# Point mutations in a nanobody designed against N-acetylglutamate synthase

The target is N-acetylglutamate synthase from an unclassified Kitasatospora, or possibly one domain of it.

Target sequence: MNPRHLDYDGRRFHAPDGDRRTVAVYHQQDDLVWGEITGGAIRRGWTAGTRQPDGTLAMGYTFVLTTGEVVCGHTRNTPSLTPDGRIRLQETWHRYGPHPTTGTSTIEEITP

Starting nanobody, numbered sequentially along the chain: QVKLQESGGGLVQPGESLTLSCAVSVRGLIFPAMGWYRQAPGKQREMVASISVGGSTNYLDSVKGRFTVSRDNTKNTVKLQMNSLKPEDTAIYYCNAILSVRSGDIDYWGQGTQVTVSS

Predicted complex (target, then binder):
Amino acid sequence: MNPRHLDYDGRRFHAPDGDRRTVAVYHQQDDLVWGEITGGAIRRGWTAGTRQPDGTLAMGYTFVLTTGEVVCGHTRNTPSLTPDGRIRLQETWHRYGPHPTTGTSTIEEITP
Amino acid sequence: QVKLQESGGGLVQPGESLTLSCAVSVRGLIFPAMGWYRQAPGKQREMVASISVGGSTNYLDSVKGRFTVSRDNTKNTVKLQMNSLKPEDTAIYYCNAILSVRSGDIDYWGQGTQVTVSS
Repeated sequence: MNPRHLDYDGRRFHAPDGDRRTVAVYHQQDDLVWGEITGGAIRRGWTAGTRQPDGTLAMGYTFVLTTGEVVCGHTRNTPSLTPDGRIRLQETWHRYGPHPTTGTSTIEEITP
Repeated sequence: QVKLQESGGGLVQPGESLTLSCAVSVRGLIFPAMGWYRQAPGKQREMVASISVGGSTNYLDSVKGRFTVSRDNTKNTVKLQMNSLKPEDTAIYYCNAILSVRSGDIDYWGQGTQVTVSS
């Protein structure tokens, strides 16, 4: 499988090492990738960006938290495949606004 | 905005007890972890006690058996019962609540309340 050609459309993700109640549903058209995020501390969330020529995702996000706060940021996601063929994204992110920080995380495609 | 407000600090004699309380301003929110940190002059802030939403606790070794953390998830309050207080427990005590945002956390902190145990 070539990570540069991954199709994100209809795929669902969670953070295996974070709050697994938070689920993102991704969509794709050509190089445009976007998604909706809900659950856990996120009342509603959105992300949008592009798949780069090297296969990484450059994404912006906005979360409306259950606290009533709005947080936003961007992330660069590096894809890989699990042994069973699910998509894994290594994220390097920057959060702006009232809780500014940087970090890394992993999200992974959900299977039943 | 989320606001944490501590109460219950003060000046006590060695061996006495205090109860610290912290209220969180937001309703209907569940914090995966809440707890207490302390900072004495010239020292780094250290974790004293933490408690998960499910009730699991963790304590600094030097306070085990003397301090008890508890929380009321309905009221979003966390308390620290401090028994057998010693002069080395003198510090500003800070309430902490952690909100897990996907895999990134947000820490909320109170202003702190002074606990002084006379020497």

All structures and binding outcomes here are computed predictions, reflecting a model's assessment of the interface rather than any measurement.

1. For Gly104→Pro, in the binder's CDR3 loop, the prediction is much poorer binding than the starting design. Glycine only grazes target Trp93 and Arg95, and with proline the binder cannot be placed reliably. Proline restricts the backbone and removes its amide hydrogen, either of which may disrupt the loop's fit.

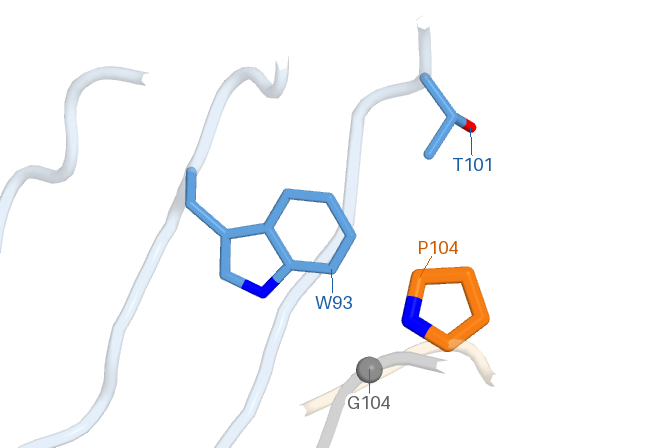
Gly104→Pro beside target Trp93 and Thr101, with the old residue in gray, the new in orange and the target's residues in blue. Only one of the repeated predictions is pictured each time, with dashes for its possible hydrogen bonds; the discussion ignores those that don't recur across predictions.

2. The consequence of Ser103→Thr, in CDR3, is that predicted binding holds about level. Serine lies at the edge of contact with target Glu91 and Ser105. Threonine hydrogen-bonds to target Tyr61 and rests against Tyr61, Phe63 and Trp93, while the backbones of binder residues 103 and 104 bond to target Arg95. The contacts do not explain the absence of a gain, and serine stays.

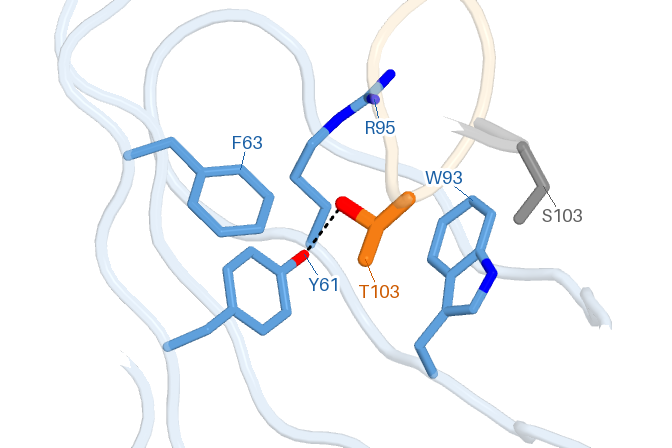
Ser103→Thr with target Tyr61, Phe63, Trp93 and Arg95, the earlier binder superimposed on the new pose.

3. The variant carrying Tyr108→Leu, in CDR3, is predicted to bind less tightly than the running best. Tyrosine hydrogen-bonds to target Glu69 and lies against both Glu69 and His99. The variant has no dependable pose, plausibly because leucine offers neither the hydroxyl nor the flat ring.

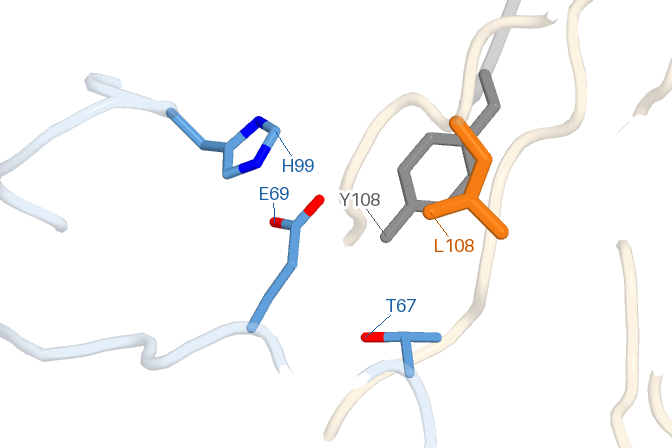
Tyr108→Leu with target Thr67, Glu69 and His99.

4. Here Gly104→His raises predicted binding. Where glycine scarcely reaches the target, histidine settles against its Tyr61 and Trp93, hydrogen-bonds to Ser105 and makes a backbone hydrogen bond to Arg95. An imidazole ring seems well suited to a site that is both aromatic and polar. This variant becomes the running best.

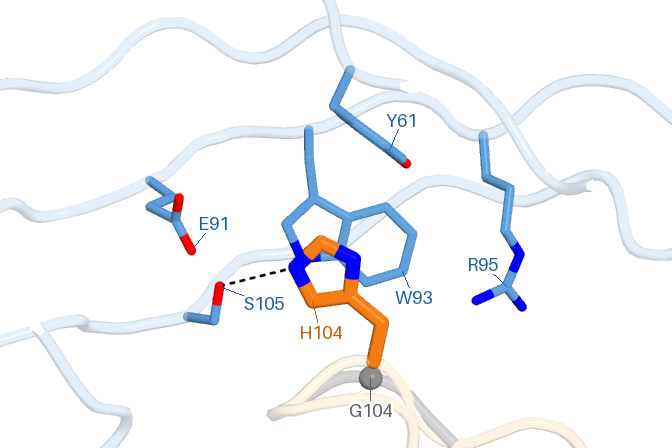
Gly104→His with target Tyr61, Glu91, Trp93, Arg95 and Ser105.

5. Arg102→Pro, in CDR3, is expected to weaken binding greatly. Arginine forms a salt bridge with target Glu91, lies along Thr22 and Ile107, and shares a main-chain hydrogen bond with Asp19. No convincing complex emerges with proline, which probably lacks the reach to cover this surface and may also distort the loop.

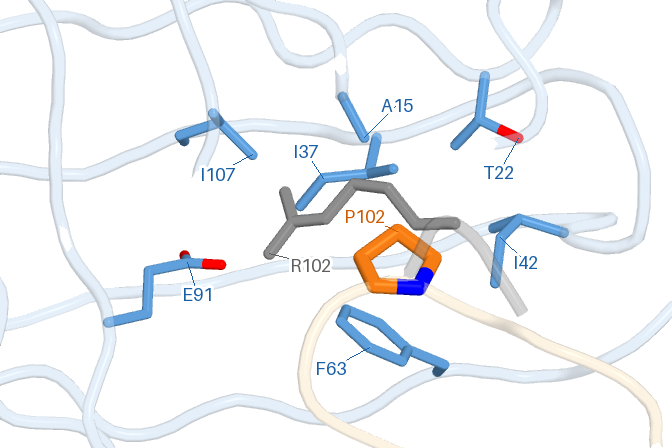
Arg102→Pro with target Thr22, Ile37, Glu91 and Ile107.

6. Given Val101→Asp, in CDR3, the model expects sharply diminished binding. Valine sits on a hydrophobic patch formed by target Ile42, Phe63 and Leu65. The variant's placement is uncertain, but the cost of burying a carboxylate among nonpolar side chains is a likely cause.

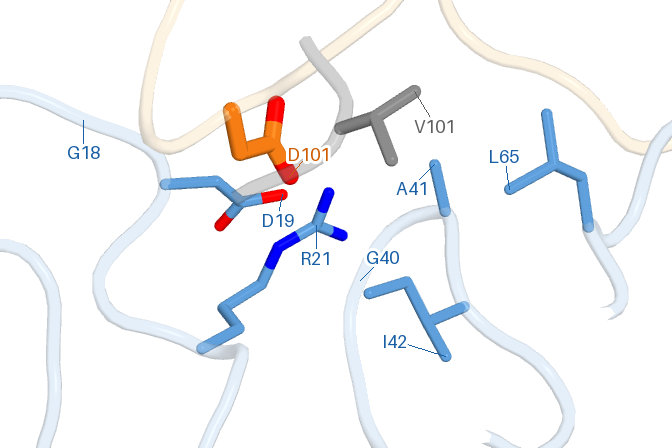
Val101→Asp with target Ala41, Ile42 and Leu65, the variant superimposed on the earlier design's pose.

7. For Ile106→Trp, in CDR3, the computed result is far poorer binding. Isoleucine rests on target His99, whereas tryptophan meets Glu69, Val71 and Arg95. Meanwhile binder His104 loses its hydrogen bonds to target Arg95 and Ser105, and binder Tyr108 parts from target His99. The bulky indole appears to make its contacts at its neighbours' expense.

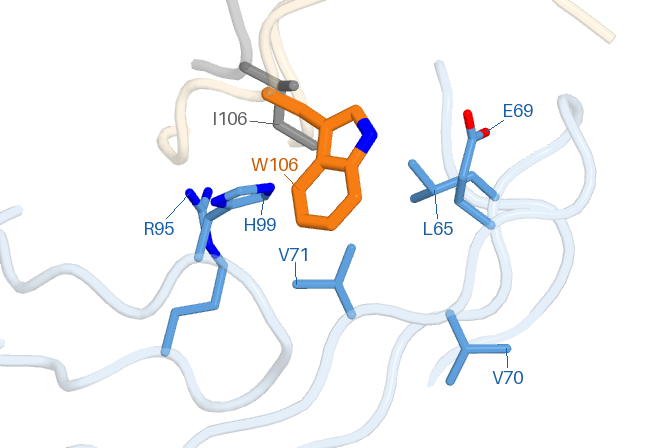
Ile106→Trp with target Glu69, Val71, Arg95 and His99.

8. The predicted consequence of Leu99→Tyr, early in CDR3, is that binding worsens. Leucine touches target Ala41. Tyrosine keeps that contact, reaches target Thr67 and hydrogen-bonds to Thr66. These additions look favorable, so the contacts leave the decline unexplained.

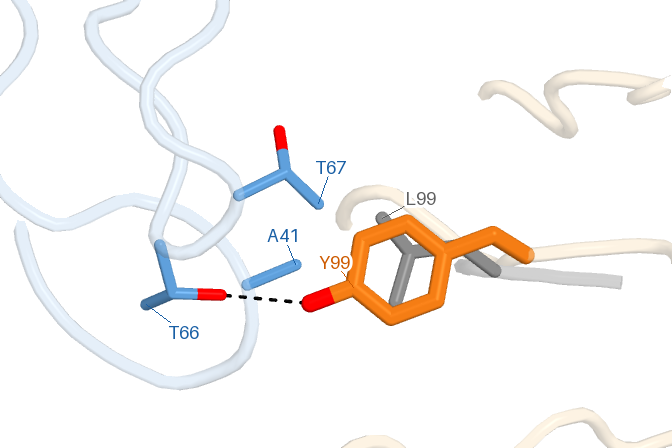
Leu99→Tyr with target Ala41, Thr66 and Thr67.

9. The modelled complex with the Ile106→Glu variant is much weaker than that with the running best. Isoleucine presents a nonpolar surface to target His99, and with glutamate no trustworthy pose is found. A negative charge may be poorly tolerated near target Leu65 and Val71, even with Arg95 close by.

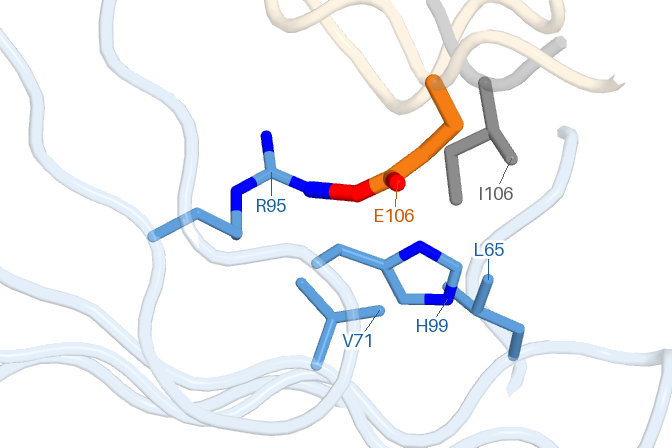
Ile106→Glu with target Leu65, Val71, Arg95 and His99.

10. Here Tyr108→Leu, now made in the binder carrying His104, lowers predicted binding steeply. The mutation again removes the ring and hydroxyl that engage target Glu69 and His99, and again the binder has no reliable placement. The gain at position 104 apparently cannot substitute for these contacts.

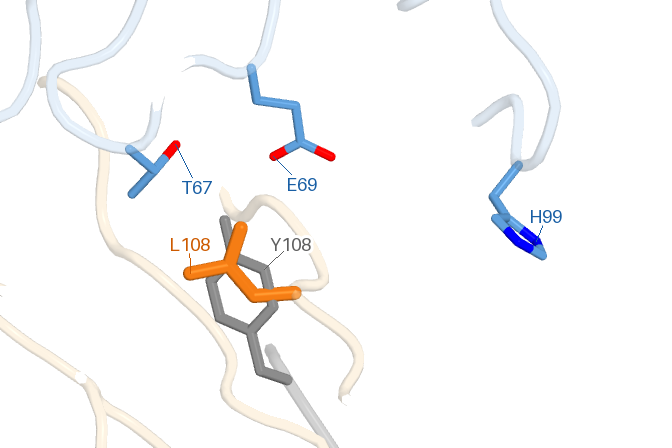
Tyr108→Leu in the His104 binder, with target Thr67, Glu69 and His99.

11. Ser103→Gly is expected to improve binding. Serine's hydrogen bond to target Ser105 gives way to a backbone bond to Trp93. Elsewhere, binder Gln1 and Gly28 gain backbone hydrogen bonds to target Thr67 and Arg21 respectively, and binder Leu29 meets target Ala41. In exchange, binder Val101, Arg102 and His104 lose their respective links to target Leu65, Asp19 and Ser105. Glycine's small size and flexibility may let the binder reseat itself. The mutation is carried forward with His104.

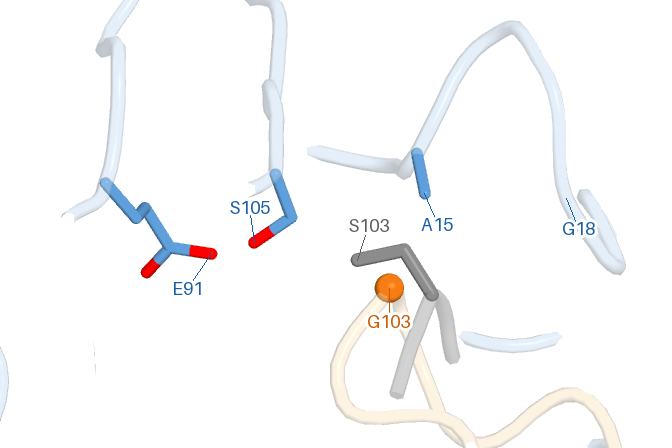
Ser103→Gly with target Ala15, Gly18, Glu91 and Ser105.

12. Given Arg102→Tyr, the model expects improved binding. The salt bridge to target Glu91 disappears, but tyrosine retains the contacts with Thr22 and Ile107, adds His14, Ala24 and Ile37, and hydrogen-bonds to Tyr26. Binder Gly103 gains a backbone bond to target Ser105, while binder Gln1 loses its main-chain bond to target Thr67. This largely uncharged pocket seems better filled by a ring with a polar tip than by arginine. Tyr102 joins the running best.

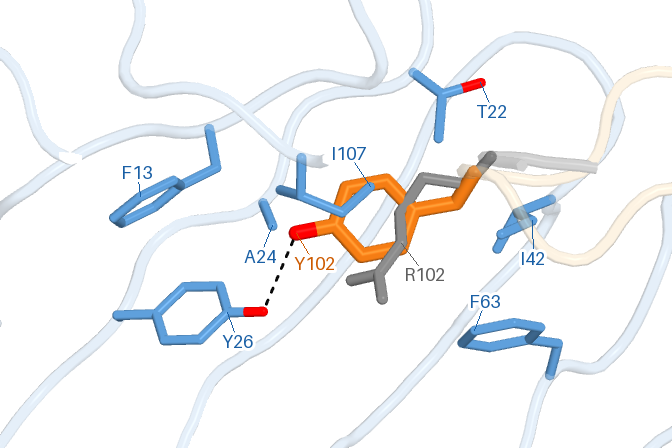
Arg102→Tyr with target Phe13, Thr22, Ala24, Tyr26 and Ile107.

13. For Ile106→Thr, the prediction is poorer binding. Threonine trades isoleucine's contact with target His99 for a hydrogen bond to Arg95, and binder Tyr108 also separates from His99. Binder Gln1 and Val101 recover their links to target Thr67 and Leu65 without making up the difference. Covering His99 may therefore matter more than adding a polar bond.

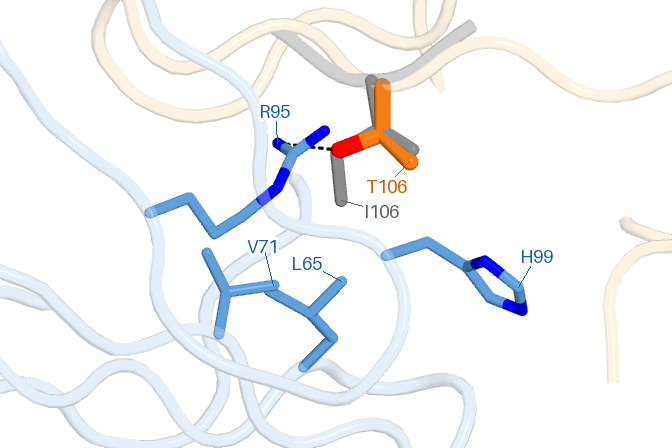
Ile106→Thr with target Leu65, Val71, Arg95 and His99.

14. The consequence of His104→Ser is that modelled binding worsens greatly. In the running best, histidine hydrogen-bonds to target Tyr61 and Glu91, nestles among Tyr61, Phe63 and Trp93, and bonds through its backbone to Arg95. Serine keeps only the Trp93 contact and is probably too short to span the site. Binder Tyr102 also loses touch with target His14, although binder Val101 regains target Leu65.

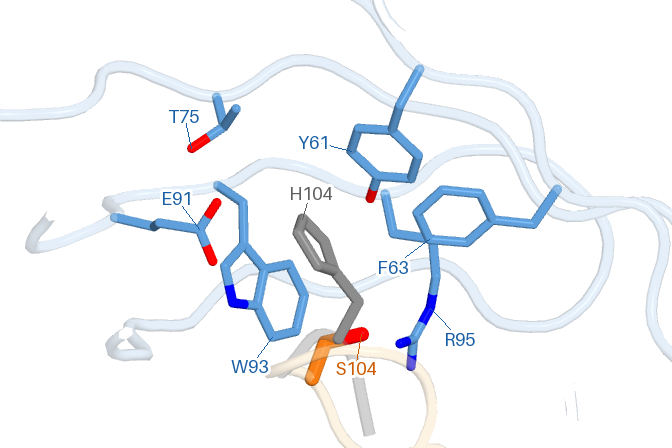
His104→Ser with target Tyr61, Phe63, Glu91, Trp93 and Arg95.

15. The Tyr108→Asn variant is predicted to bind less tightly than the running best. Tyrosine engages target Glu69 and His99, whereas asparagine makes no lasting contact. Binder Ser100, Gly103 and His104 lose hydrogen bonds to target Asp19, Ser105 and Tyr61 respectively, though binder Gln1 and Val101 regain their links to target Thr67 and Leu65. Since neither leucine nor asparagine replaces it, tyrosine's combination of reach, ring and hydroxyl seems to matter.

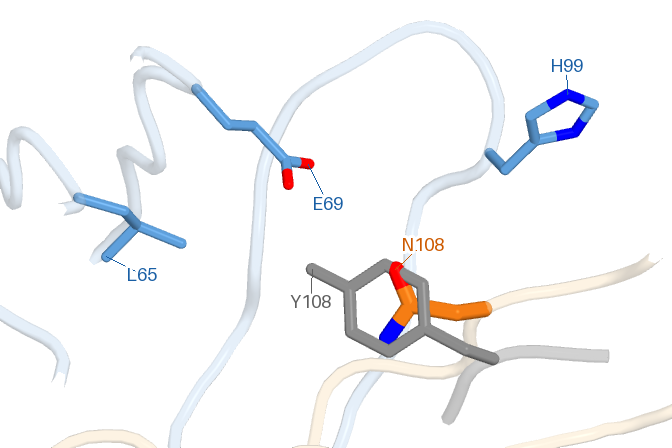
Tyr108→Asn with target Leu65, Glu69 and His99.

16. Here His104→Leu lowers predicted binding. Leucine preserves the packing against target Tyr61, Phe63 and Trp93 and the backbone bond to Arg95, but cannot form histidine's hydrogen bonds to Tyr61 and Glu91. Binder Tyr108 also stops resting against target Glu69. The loss is smaller than with serine, suggesting that both shape and polar bonding contribute.

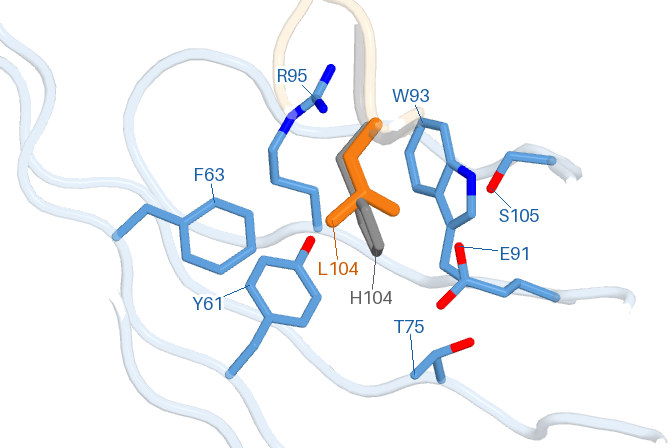
His104→Leu with target Tyr61, Phe63, Glu91, Trp93 and Arg95.

17. His104→Trp is expected to weaken binding severely. Tryptophan touches the same target aromatic residues, along with Val71 and Arg95, but makes none of histidine's hydrogen bonds. In CDR1, binder Gly28, Leu29 and Ile30 lose their contacts with target Arg21, Ala41 and Asp19, while binder Tyr102 gains a main-chain bond to that aspartate. The larger ring may shift the binder enough to pull CDR1 away.

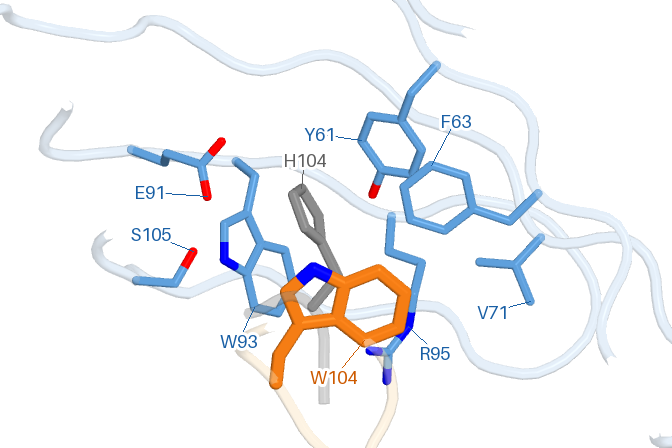
His104→Trp with target Tyr61, Phe63, Val71, Trp93 and Arg95.

The best design overall is variant 12, which combines Gly104→His, Ser103→Gly and Arg102→Tyr. It is predicted to bind far better than the starting nanobody, and its interface is modelled with confidence.

Final sequence: QVKLQESGGGLVQPGESLTLSCAVSVRGLIFPAMGWYRQAPGKQREMVASISVGGSTNYLDSVKGRFTVSRDNTKNTVKLQMNSLKPEDTAIYYCNAILSVYGHDIDYWGQGTQVTVSS

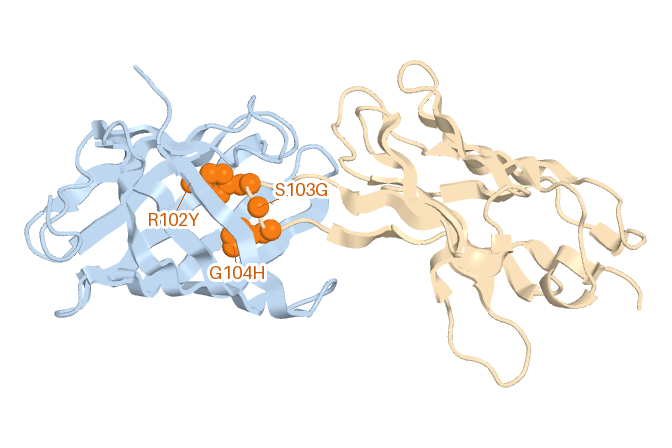
The whole final complex, with the target in pale blue, the binder in pale orange and the side chains that differ from the start as orange spheres.

The predictions favor a binder that grips this target mainly through CDR3. Position 101 suits a nonpolar residue, valine, against target Ile42 and Phe63. Position 102 favors a tyrosine that fills the pocket around target Ala24, Ile37 and Ile107 and bonds to Tyr26. Glycine does best at 103, where the backbone makes the contacts. At 104, histidine both fits among target Tyr61, Phe63 and Trp93 and bonds to Tyr61 and Glu91. Binder Ile106 and Tyr108 together cover target His99, with the tyrosine also bonding to target Glu69.

The predictions disfavor proline at binder positions 102 and 104, acidic residues at 101 and 106, tryptophan at 104 and 106, and tyrosine at 99. They also disfavor serine or leucine at 104, threonine at 106, and shorter, nonaromatic side chains at 108. Added contacts alone are a poor guide, since a mutation that touches more of the target can still lower predicted binding.